# Editing a minibinder against a pyrophosphokinase

An arginine projects from a helix on the target, offering a partner both a charged tip and a long hydrocarbon stem. Around it lie leucines, histidines and glutamates. The target is 2-amino-4-hydroxy-6-hydroxymethyldihydropteridine pyrophosphokinase from a Deltaproteobacteria bacterium, and its partner is a 66-residue minibinder.

Target sequence: MNDWKHSAYLGIGSNLGDRLKNISEAIRLLEEHPLVKVNRLSHFYETEPLTLRAEKQSWYLNCVLKLRTSLNAVRLFHLLQEIETLLGRTRSHRWAPRNIDLDLLFFDDEILRTKSLTIPHPQLHQRRFVLEPLAEVAPNFIHPIKGLSVKTLLEKLNDNKKVTPLYKFFLSQPSDGVLKTPFHERL

Starting binder: MKEKIKKKIRRYVKLGGPNFQRSFNEEALEKMSEEQLKKELKETKAFVKWRKKHYDKELEKELEKL

Predicted structure:
Amino acid sequence: MNDWKHSAYLGIGSNLGDRLKNISEAIRLLEEHPLVKVNRLSHFYETEPLTLRAEKQSWYLNCVLKLRTSLNAVRLFHLLQEIETLLGRTRSHRWAPRNIDLDLLFFDDEILRTKSLTIPHPQLHQRRFVLEPLAEVAPNFIHPIKGLSVKTLLEKLNDNKKVTPLYKFFLSQPSDGVLKTPFHERL
Amino acid sequence: MKEKIKKKIRRYVKLGGPNFQRSFNEEALEKMSEEQLKKELKETKAFVKWRKKHYDKELEKELEKL
């Protein structure tokens, strides 16, 4: 029984190679998994790196994605790790460094801490490049530890790094097998 | 019936790659009910089939570039 009872929010980022292609491939891999359904996708944002040395590299392209799944949080996390491995191995024609980050931000309203996985993501409330796109797709979602909505967390944020929406028109016409509905905030 | 399902799960885990194998918990498997084992087998098969499809597809793409 395909029972997509769980909701999860992922942060997706890339700052190496063809950033848009890397993120689009990660989304495609998720969509092709029979126990996962991508539900919403934010704009793709160009974002200032966290460190000063990052000015020698491309800035990040970041988005947030909502999905539904029958997988539990630990199983979903392992799927995300596998996607990161696949995309790190498949850079153009040879040796690719890792060029995609998939972070599990929320899984339902669960609070989970294992050796390798912490949910909610422990730093999401401190990162503009997470909260801006997350507020686009889930402004009223309540952080189960902080007790504040995503919108309120964004309003209280002290991170002044630049986060600029970049690919709105491209996201409204995704390739087949990815997202095919327009992006609108719930009213 | 539980031992047959556990044996299938273990065989699929070997096909799941190093990330999946590191996450495998034999103690948890031994404690599962039959319904839990059926769910575990379904999820493990889905992961292995998904992984195989995409590794084969990526290999074909790389060969086409050469």
């Amino acid at each position: 029984m395909n029972d997509w009872k769980h909701s999860a929010y992922l942060g997706i980022g890339s700052n190496l190679g063809d950033r848009l292609k890397n993120i689009s491939e990660a989304i495609r891999l998720l969509e092709e998994h029979p126990l996962v359904k991508v539900n919403r996708l934010s704009h793709f944002y160009e974002t200032e790196p966290l460190t000063l040395r990052a000015e020698k590299q491309s800035w990040y392209l970041n988005c947030v994605l909502k999905l539904r799944t029958s997988l539990n949080a630990v199983r979903l996390f392992h799927l995300l790790q596998e996607i990161e491995t696949l995309l790190g191995r498949t850079r153009s024609h040879r040796w690719a460094p890792r060029n995609i980050d998939l972070d599990l931000l929320f899984f339902d309203d669960e609070i989970l801490r294992t050796k390798s996985l912490t949910i909610p993501h422990p730093q999401l409330h401190q990162r503009r490049f997470v909260l801006e796109p997350l507020a686009e797709v889930a402004p009223n979602f309540i952080h189960p530890i902080k007790g504040l909505s995503v919108k309120t967390l964004l309003e209280k944020l002290n991170d002044n790094k630049k986060v600029t929406p970049l690919y709105k028109f491209f996201l409204s016409q995704p390739s087949d097998g990815v997202l095919k509905t327009p992006f609108h905030e719930r009213l | 019936m539980k031992e047959k399902i556990k044996k299938k799960i273990r065989r699929y885990v070997k096909l799941g790659g190093p990330n999946f194998q590191r996450s495998f918990n034999e103690e948890a498997l031994e404690k599962m009910s039959e319904e839990q084992l059926k769910k575990e087998l379904k999820e493990t098969k889905a992961f292995v089939k998904w992984r195989k499809k995409h590794y084969d597809k990526e290999l074909e793409k790389e060969l086409e570039k050469l």

That arginine is R75, which shares its helix with H78, L79, E82, I83 and L86. A neighbouring stretch of the target supplies L29, E32, H33, P34 and L35. Every structure and binding effect here comes from a computer model's assessment of the interface, and none is measured. Each step edits the parent, meaning the best binder so far.

## S23→P + W50→L

The binder's S23, in a loop, touches target H78. Its W50, on helix 4, lies against target L29, H33, L79, E82, I83 and L86 and hydrogen-bonds to the L29 backbone. What happens with proline and leucine in their places?

The pair is predicted to weaken binding, and the parent stays. The variant cannot be placed reliably on the target, so its contacts are unknown. Leucine lacks tryptophan's broad ring and NH donor, while proline restricts the backbone, and either could be responsible.

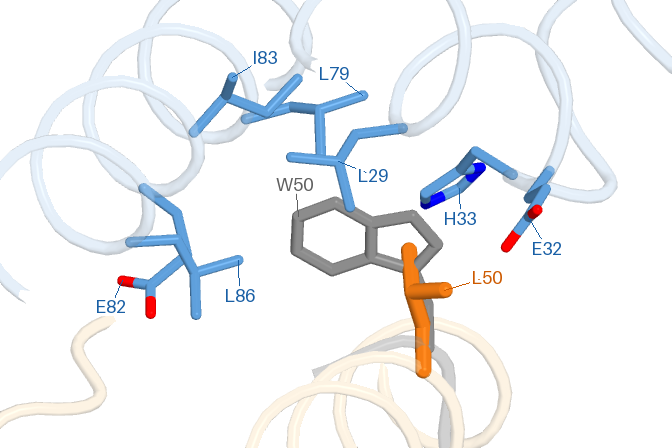
W50→L, overlaid on the parent's pose, with the old side chain gray, the new one orange and target residues including L29, H33 and L79 blue. These views use one predicted model apiece and draw its polar contacts as dashes; a bond that most other predictions lack is treated as absent in the text.

## F47→H

On binder helix 4, F47 rests against target L79 and E82. How does a smaller, polar ring fare here?

Histidine is predicted to strengthen binding and enters the parent. It hydrogen-bonds to target H33, and the pose shifts: binder E43 gains a hydrogen bond to target S70, and binder A46 meets target P34. The benefit may come from both the new polar pairing and the reseating.

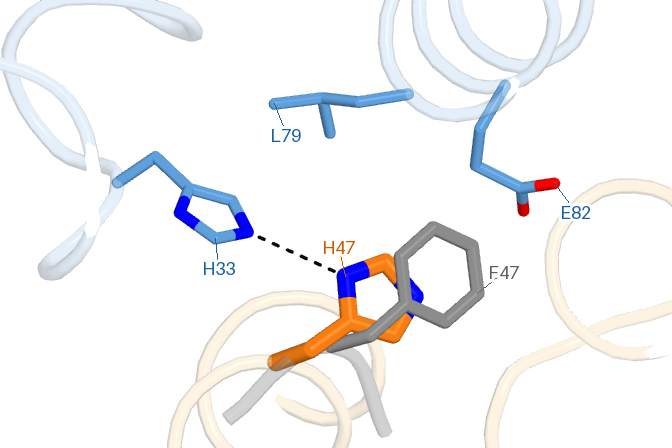
F47→H beside target H33, L79 and E82.

## H47→N

The binder's H47 now hydrogen-bonds to target H33. What if asparagine, another polar residue, takes the position?

The swap is predicted to diminish binding, so histidine stays. Asparagine keeps the bond to H33, but the pose moves, and hydrogen bonds from binder E43 to target S70 and binder N19 to target H78 disappear. Despite new contacts elsewhere, bonding to H33 seems insufficient, and the ring's shape may matter too.

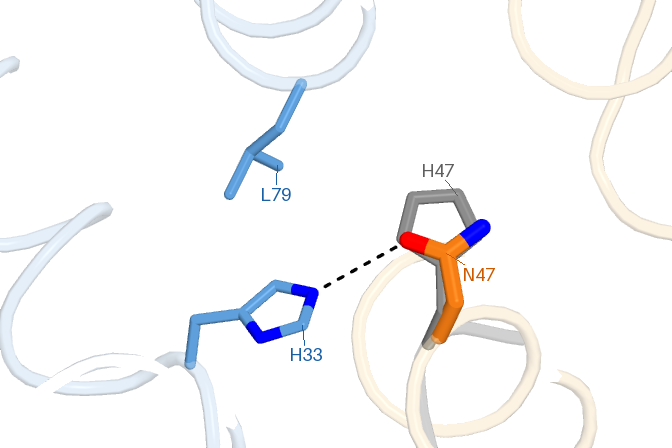
H47→N with target H33 and L79.

## W50→M + H54→N

Binder W50 bonds to the target's L29 backbone amid residues including H33, P34, L79 and I83. One turn along, binder H54 touches target L29 and hydrogen-bonds to E32. What do methionine and asparagine do here?

Together they are predicted to weaken binding greatly, and both are dropped. No dependable pose emerges. Methionine cannot reproduce the indole's flat face or NH, and asparagine may fall short of E32, but their effects cannot be separated.

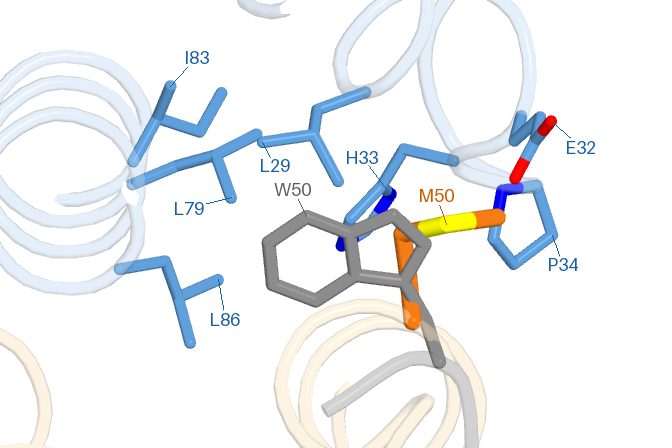
W50→M, overlaid on the parent's pose, among target residues including L29, H33, P34 and I83.

## N19→A + E43→D

On binder helix 2, N19 contacts target H78, Q81 and E82, with hydrogen bonds to H78 and E82. On helix 4, E43 touches target L35 and hydrogen-bonds to S70. What comes of shortening both?

These edits are predicted to boost binding, and both carry forward. A19 sits against target H78 and L79, while D43 retains the L35 contact without the S70 bond. A small nonpolar group may suit the surface by L79, though neither edit is tested alone. A design can evidently lose hydrogen bonds and still fare better.

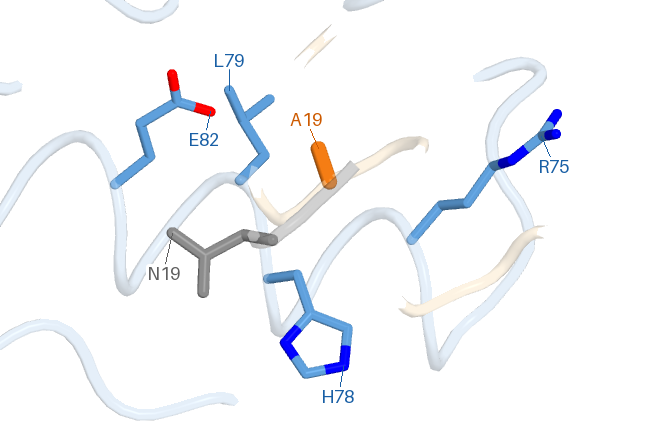
N19→A near target R75, H78, L79 and E82, with the old binder overlaid on the new pose.

## S23→E

In this parent, the binder's loop residue S23 touches target R75 and hydrogen-bonds to it. How does glutamate compare?

It is predicted to strengthen binding and joins the parent. E23 forms a salt bridge with target R75, lies along V74 and R75, and hydrogen-bonds to N72. Its longer reach and negative charge probably complement the arginine better than a short hydroxyl group does.

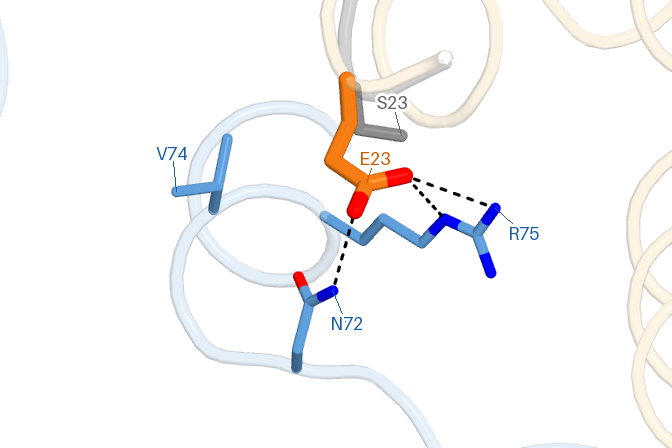
S23→E with target N72, V74 and R75.

## R22→E + Y55→V

R22, on binder helix 2, leans on target H78, and Y55, on helix 4, meets target L86. Where does a charge reversal plus a smaller side chain lead?

The combination is predicted to boost binding and becomes the parent. E22 still touches H78, V55 contacts target E82, and binder H54 settles against target E32, while binder A19 and W50 lose some packing. These contacts offer no clear explanation, and neither edit can claim the credit.

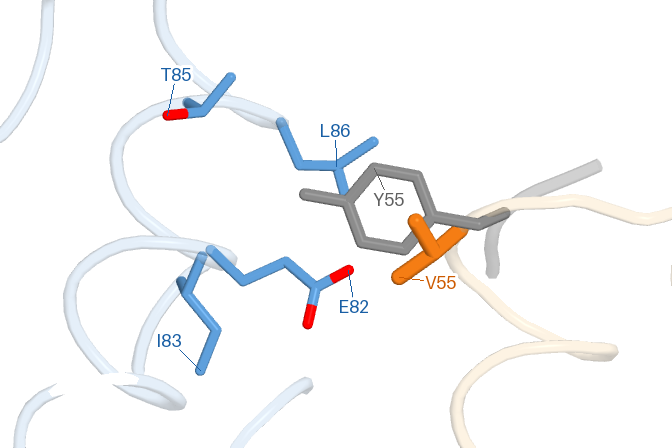
Y55→V beside target E82, I83, T85 and L86.

## K52→A

K52, on binder helix 4, has no lasting contact with the target. Does alanine make a difference?

It does: the edit is predicted to strengthen binding and is kept. A52 makes no lasting contact either, so the interface does not explain the result. Alanine favors helices and might steady the one carrying binder H47, W50 and R51.

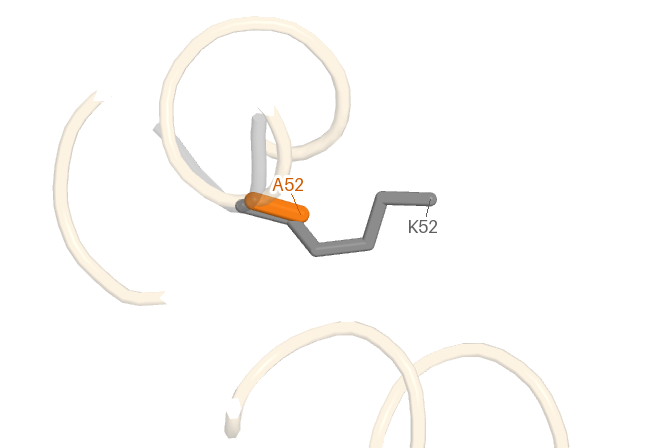
K52→A, with no target residue near enough to be drawn.

## R51→Q

Next door on the binder, R51 lies against target E82 and forms a salt bridge with it. What follows from a neutral glutamine?

This edit is predicted to diminish binding, and arginine remains. Q51 hydrogen-bonds to E82, which also gains contacts with binder P18 and A19. Those neutral interactions apparently do not make up for the lost charge pair.

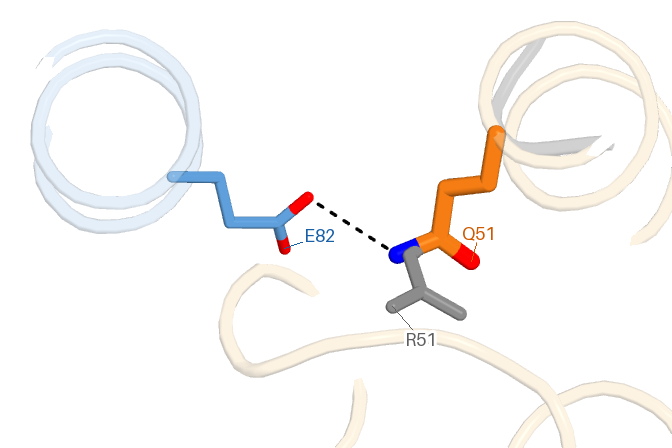
R51→Q with target E82.

## A19→T + W50→L

Binder A19 touches target H78 and L79, while binder W50 bonds to the L29 backbone and nestles among target L29, H33, P34, L79 and I83. How does this parent respond to threonine and leucine?

The edits are predicted to weaken binding sharply and are discarded. The variant has no trustworthy placement. Threonine's branch might crowd the interface, but tryptophan is also missing from the earlier variants with uncertain poses, which casts suspicion on its loss without isolating it.

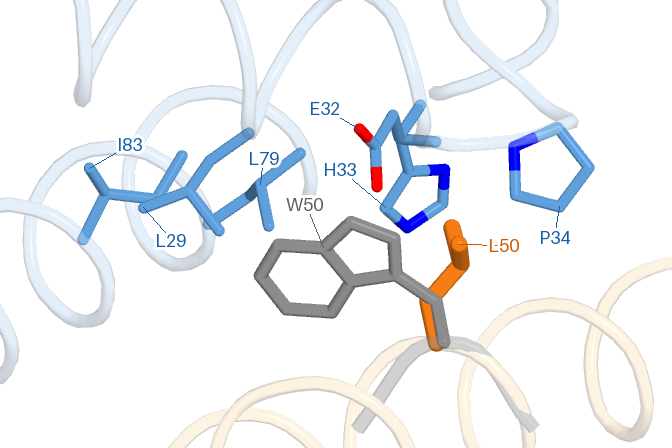
W50→L, overlaid on the parent's pose, near target residues including L29, P34, L79 and I83.

## A46→V

A46, on binder helix 4, touches target P34. What does the extra bulk of valine bring?

Predicted binding is essentially unchanged, and the parent keeps alanine. V46 reaches target L35 as well as P34. There seems to be room here, but an added contact need not be an added benefit.

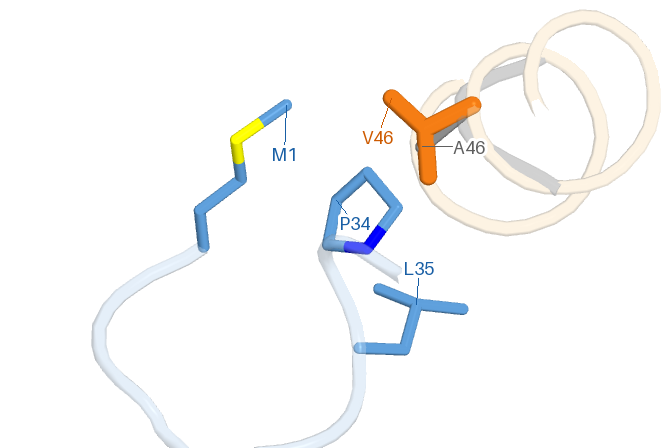
A46→V beside target M1, P34 and L35.

## E22→H

The binder's E22 rests against target H78. What if a histidine ring replaces the acid?

Binding is predicted to stay about level, so E22 remains. H22 touches the same target histidine. This suggests that negative charge is not essential at position 22.

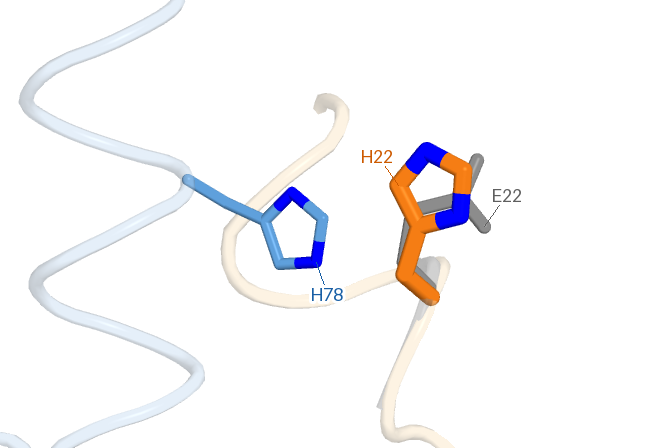
E22→H with target H78.

## E23→H + H47→I

Binder E23 pairs with target R75 and hydrogen-bonds to N72, and binder H47 touches and bonds to target H33. How do histidine at 23 and isoleucine at 47 fare?

They are predicted to diminish binding, and neither is kept. H23 touches target V74 and H78, and I47 meets target L71. The old polar links vanish, as do contacts made by binder P18, F20 and E22. Losses at either edited position could account for the decline.

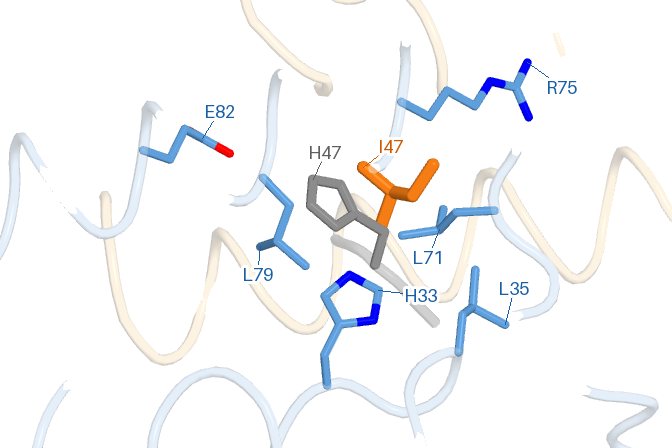
H47→I among target residues including H33, L35, L71 and L79.

## H47→S

Binder H47 gives target H33 both a ring to lean on and a hydrogen bond. What happens with serine's small hydroxyl group?

Serine is predicted to weaken binding severely, leaving the parent in place. S47 only grazes H33, and binder E22 loses contact with target H78. The side chain is probably too short to bridge the gap or fill the space.

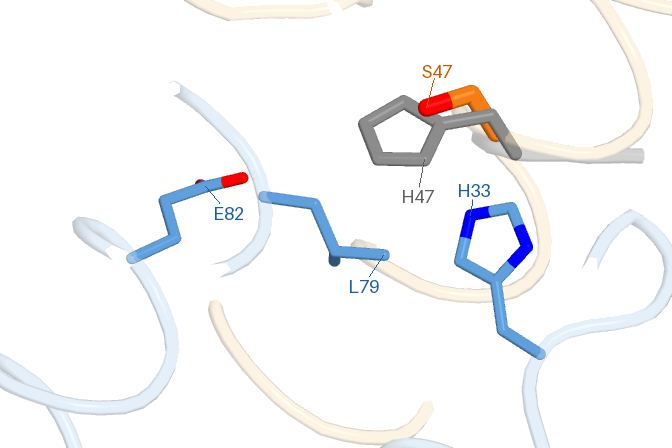
H47→S with target H33, L79 and E82.

## H47→V

Valine is branched and nonpolar. What does it do in place of binder H47, the partner of target H33?

The edit is predicted to diminish binding and is set aside. V47 just brushes target H33, L35 and L71, and binder P18, F20 and E22 lose contacts. Valine cannot hydrogen-bond through its side chain, though its greater bulk may explain a milder setback than serine's.

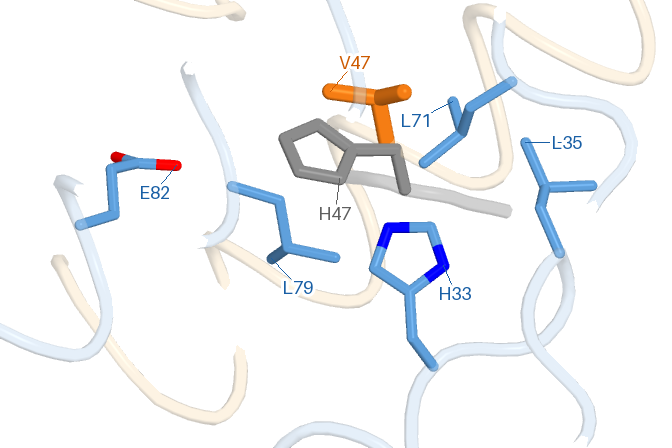
H47→V near target H33, L35, L71, L79 and E82.

## F20→E

On binder helix 2, F20 lies against target L71 and R75. How does an acid beside that arginine compare with an aromatic ring?

Glutamate is predicted to weaken binding greatly, so F20 stays. E20 does form a salt bridge with R75, but the ring's packing is gone. Stripping water from a charge beside a leucine is costly, and the bridge probably cannot repay both penalties.

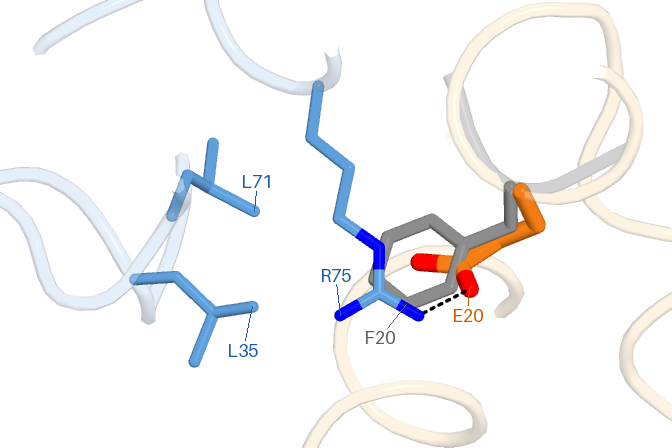
F20→E with target L35, L71 and R75.

## H47→L + W50→Y

Binder H47 bonds to target H33, and binder W50 bonds to the L29 backbone while touching target L29, H33, P34, L79 and I83. What results from leucine and a different aromatic ring?

The pair is predicted to diminish binding steeply and is not adopted. L47 touches target L71 instead of H33. Y50 keeps the backbone bond and contacts target E32, H33 and L79, but no longer presses against L29, P34 or I83. Binder helix 2 also loses contacts. Both edits may contribute, and the preserved bond appears insufficient.

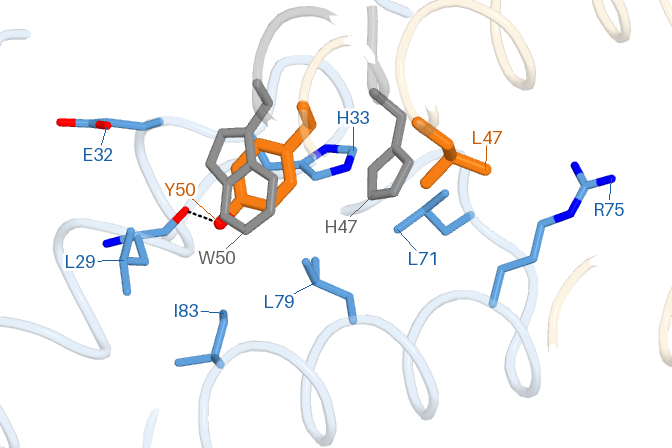
H47→L + W50→Y among target residues including L29, E32, H33, L71 and L79.

## The resulting binder

The best design carries N19→A + R22→E + S23→E + E43→D + F47→H + K52→A + Y55→V. Together these edits are predicted to strengthen binding greatly over the start, and the interface is modelled with confidence.

Final binder: MKEKIKKKIRRYVKLGGPAFQEEFNEEALEKMSEEQLKKELKDTKAHVKWRAKHVDKELEKELEKL

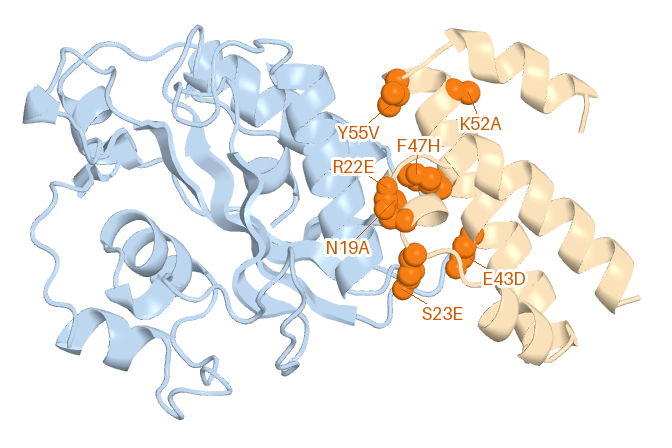
The whole final complex, with the target pale blue, the binder pale orange and side chains that differ from the start as orange spheres.

So what does this target want? On binder helix 4, the predictions favor tryptophan at 50, spanning the nonpolar patch of target L29, L79 and I83 while bonding to the backbone, although its replacements all come paired with other edits. They favor histidine at 47, both touching and bonding to target H33, and arginine at 51 opposite target E82. Binder K53 and H54 engage target E32, but their separate contributions are untested.

Around target R75, the predictions favor a division of labor: a nonpolar ring at binder position 20 for packing, and glutamate at 23 for a salt bridge alongside the one from binder E40. Alanine suits binder position 52, and positions 22 and 46 show some tolerance. The edits to avoid, by these predictions, are shrinking W50, trading H47 for a smaller or purely nonpolar residue, neutralizing R51, and giving up the F20 ring for an acid.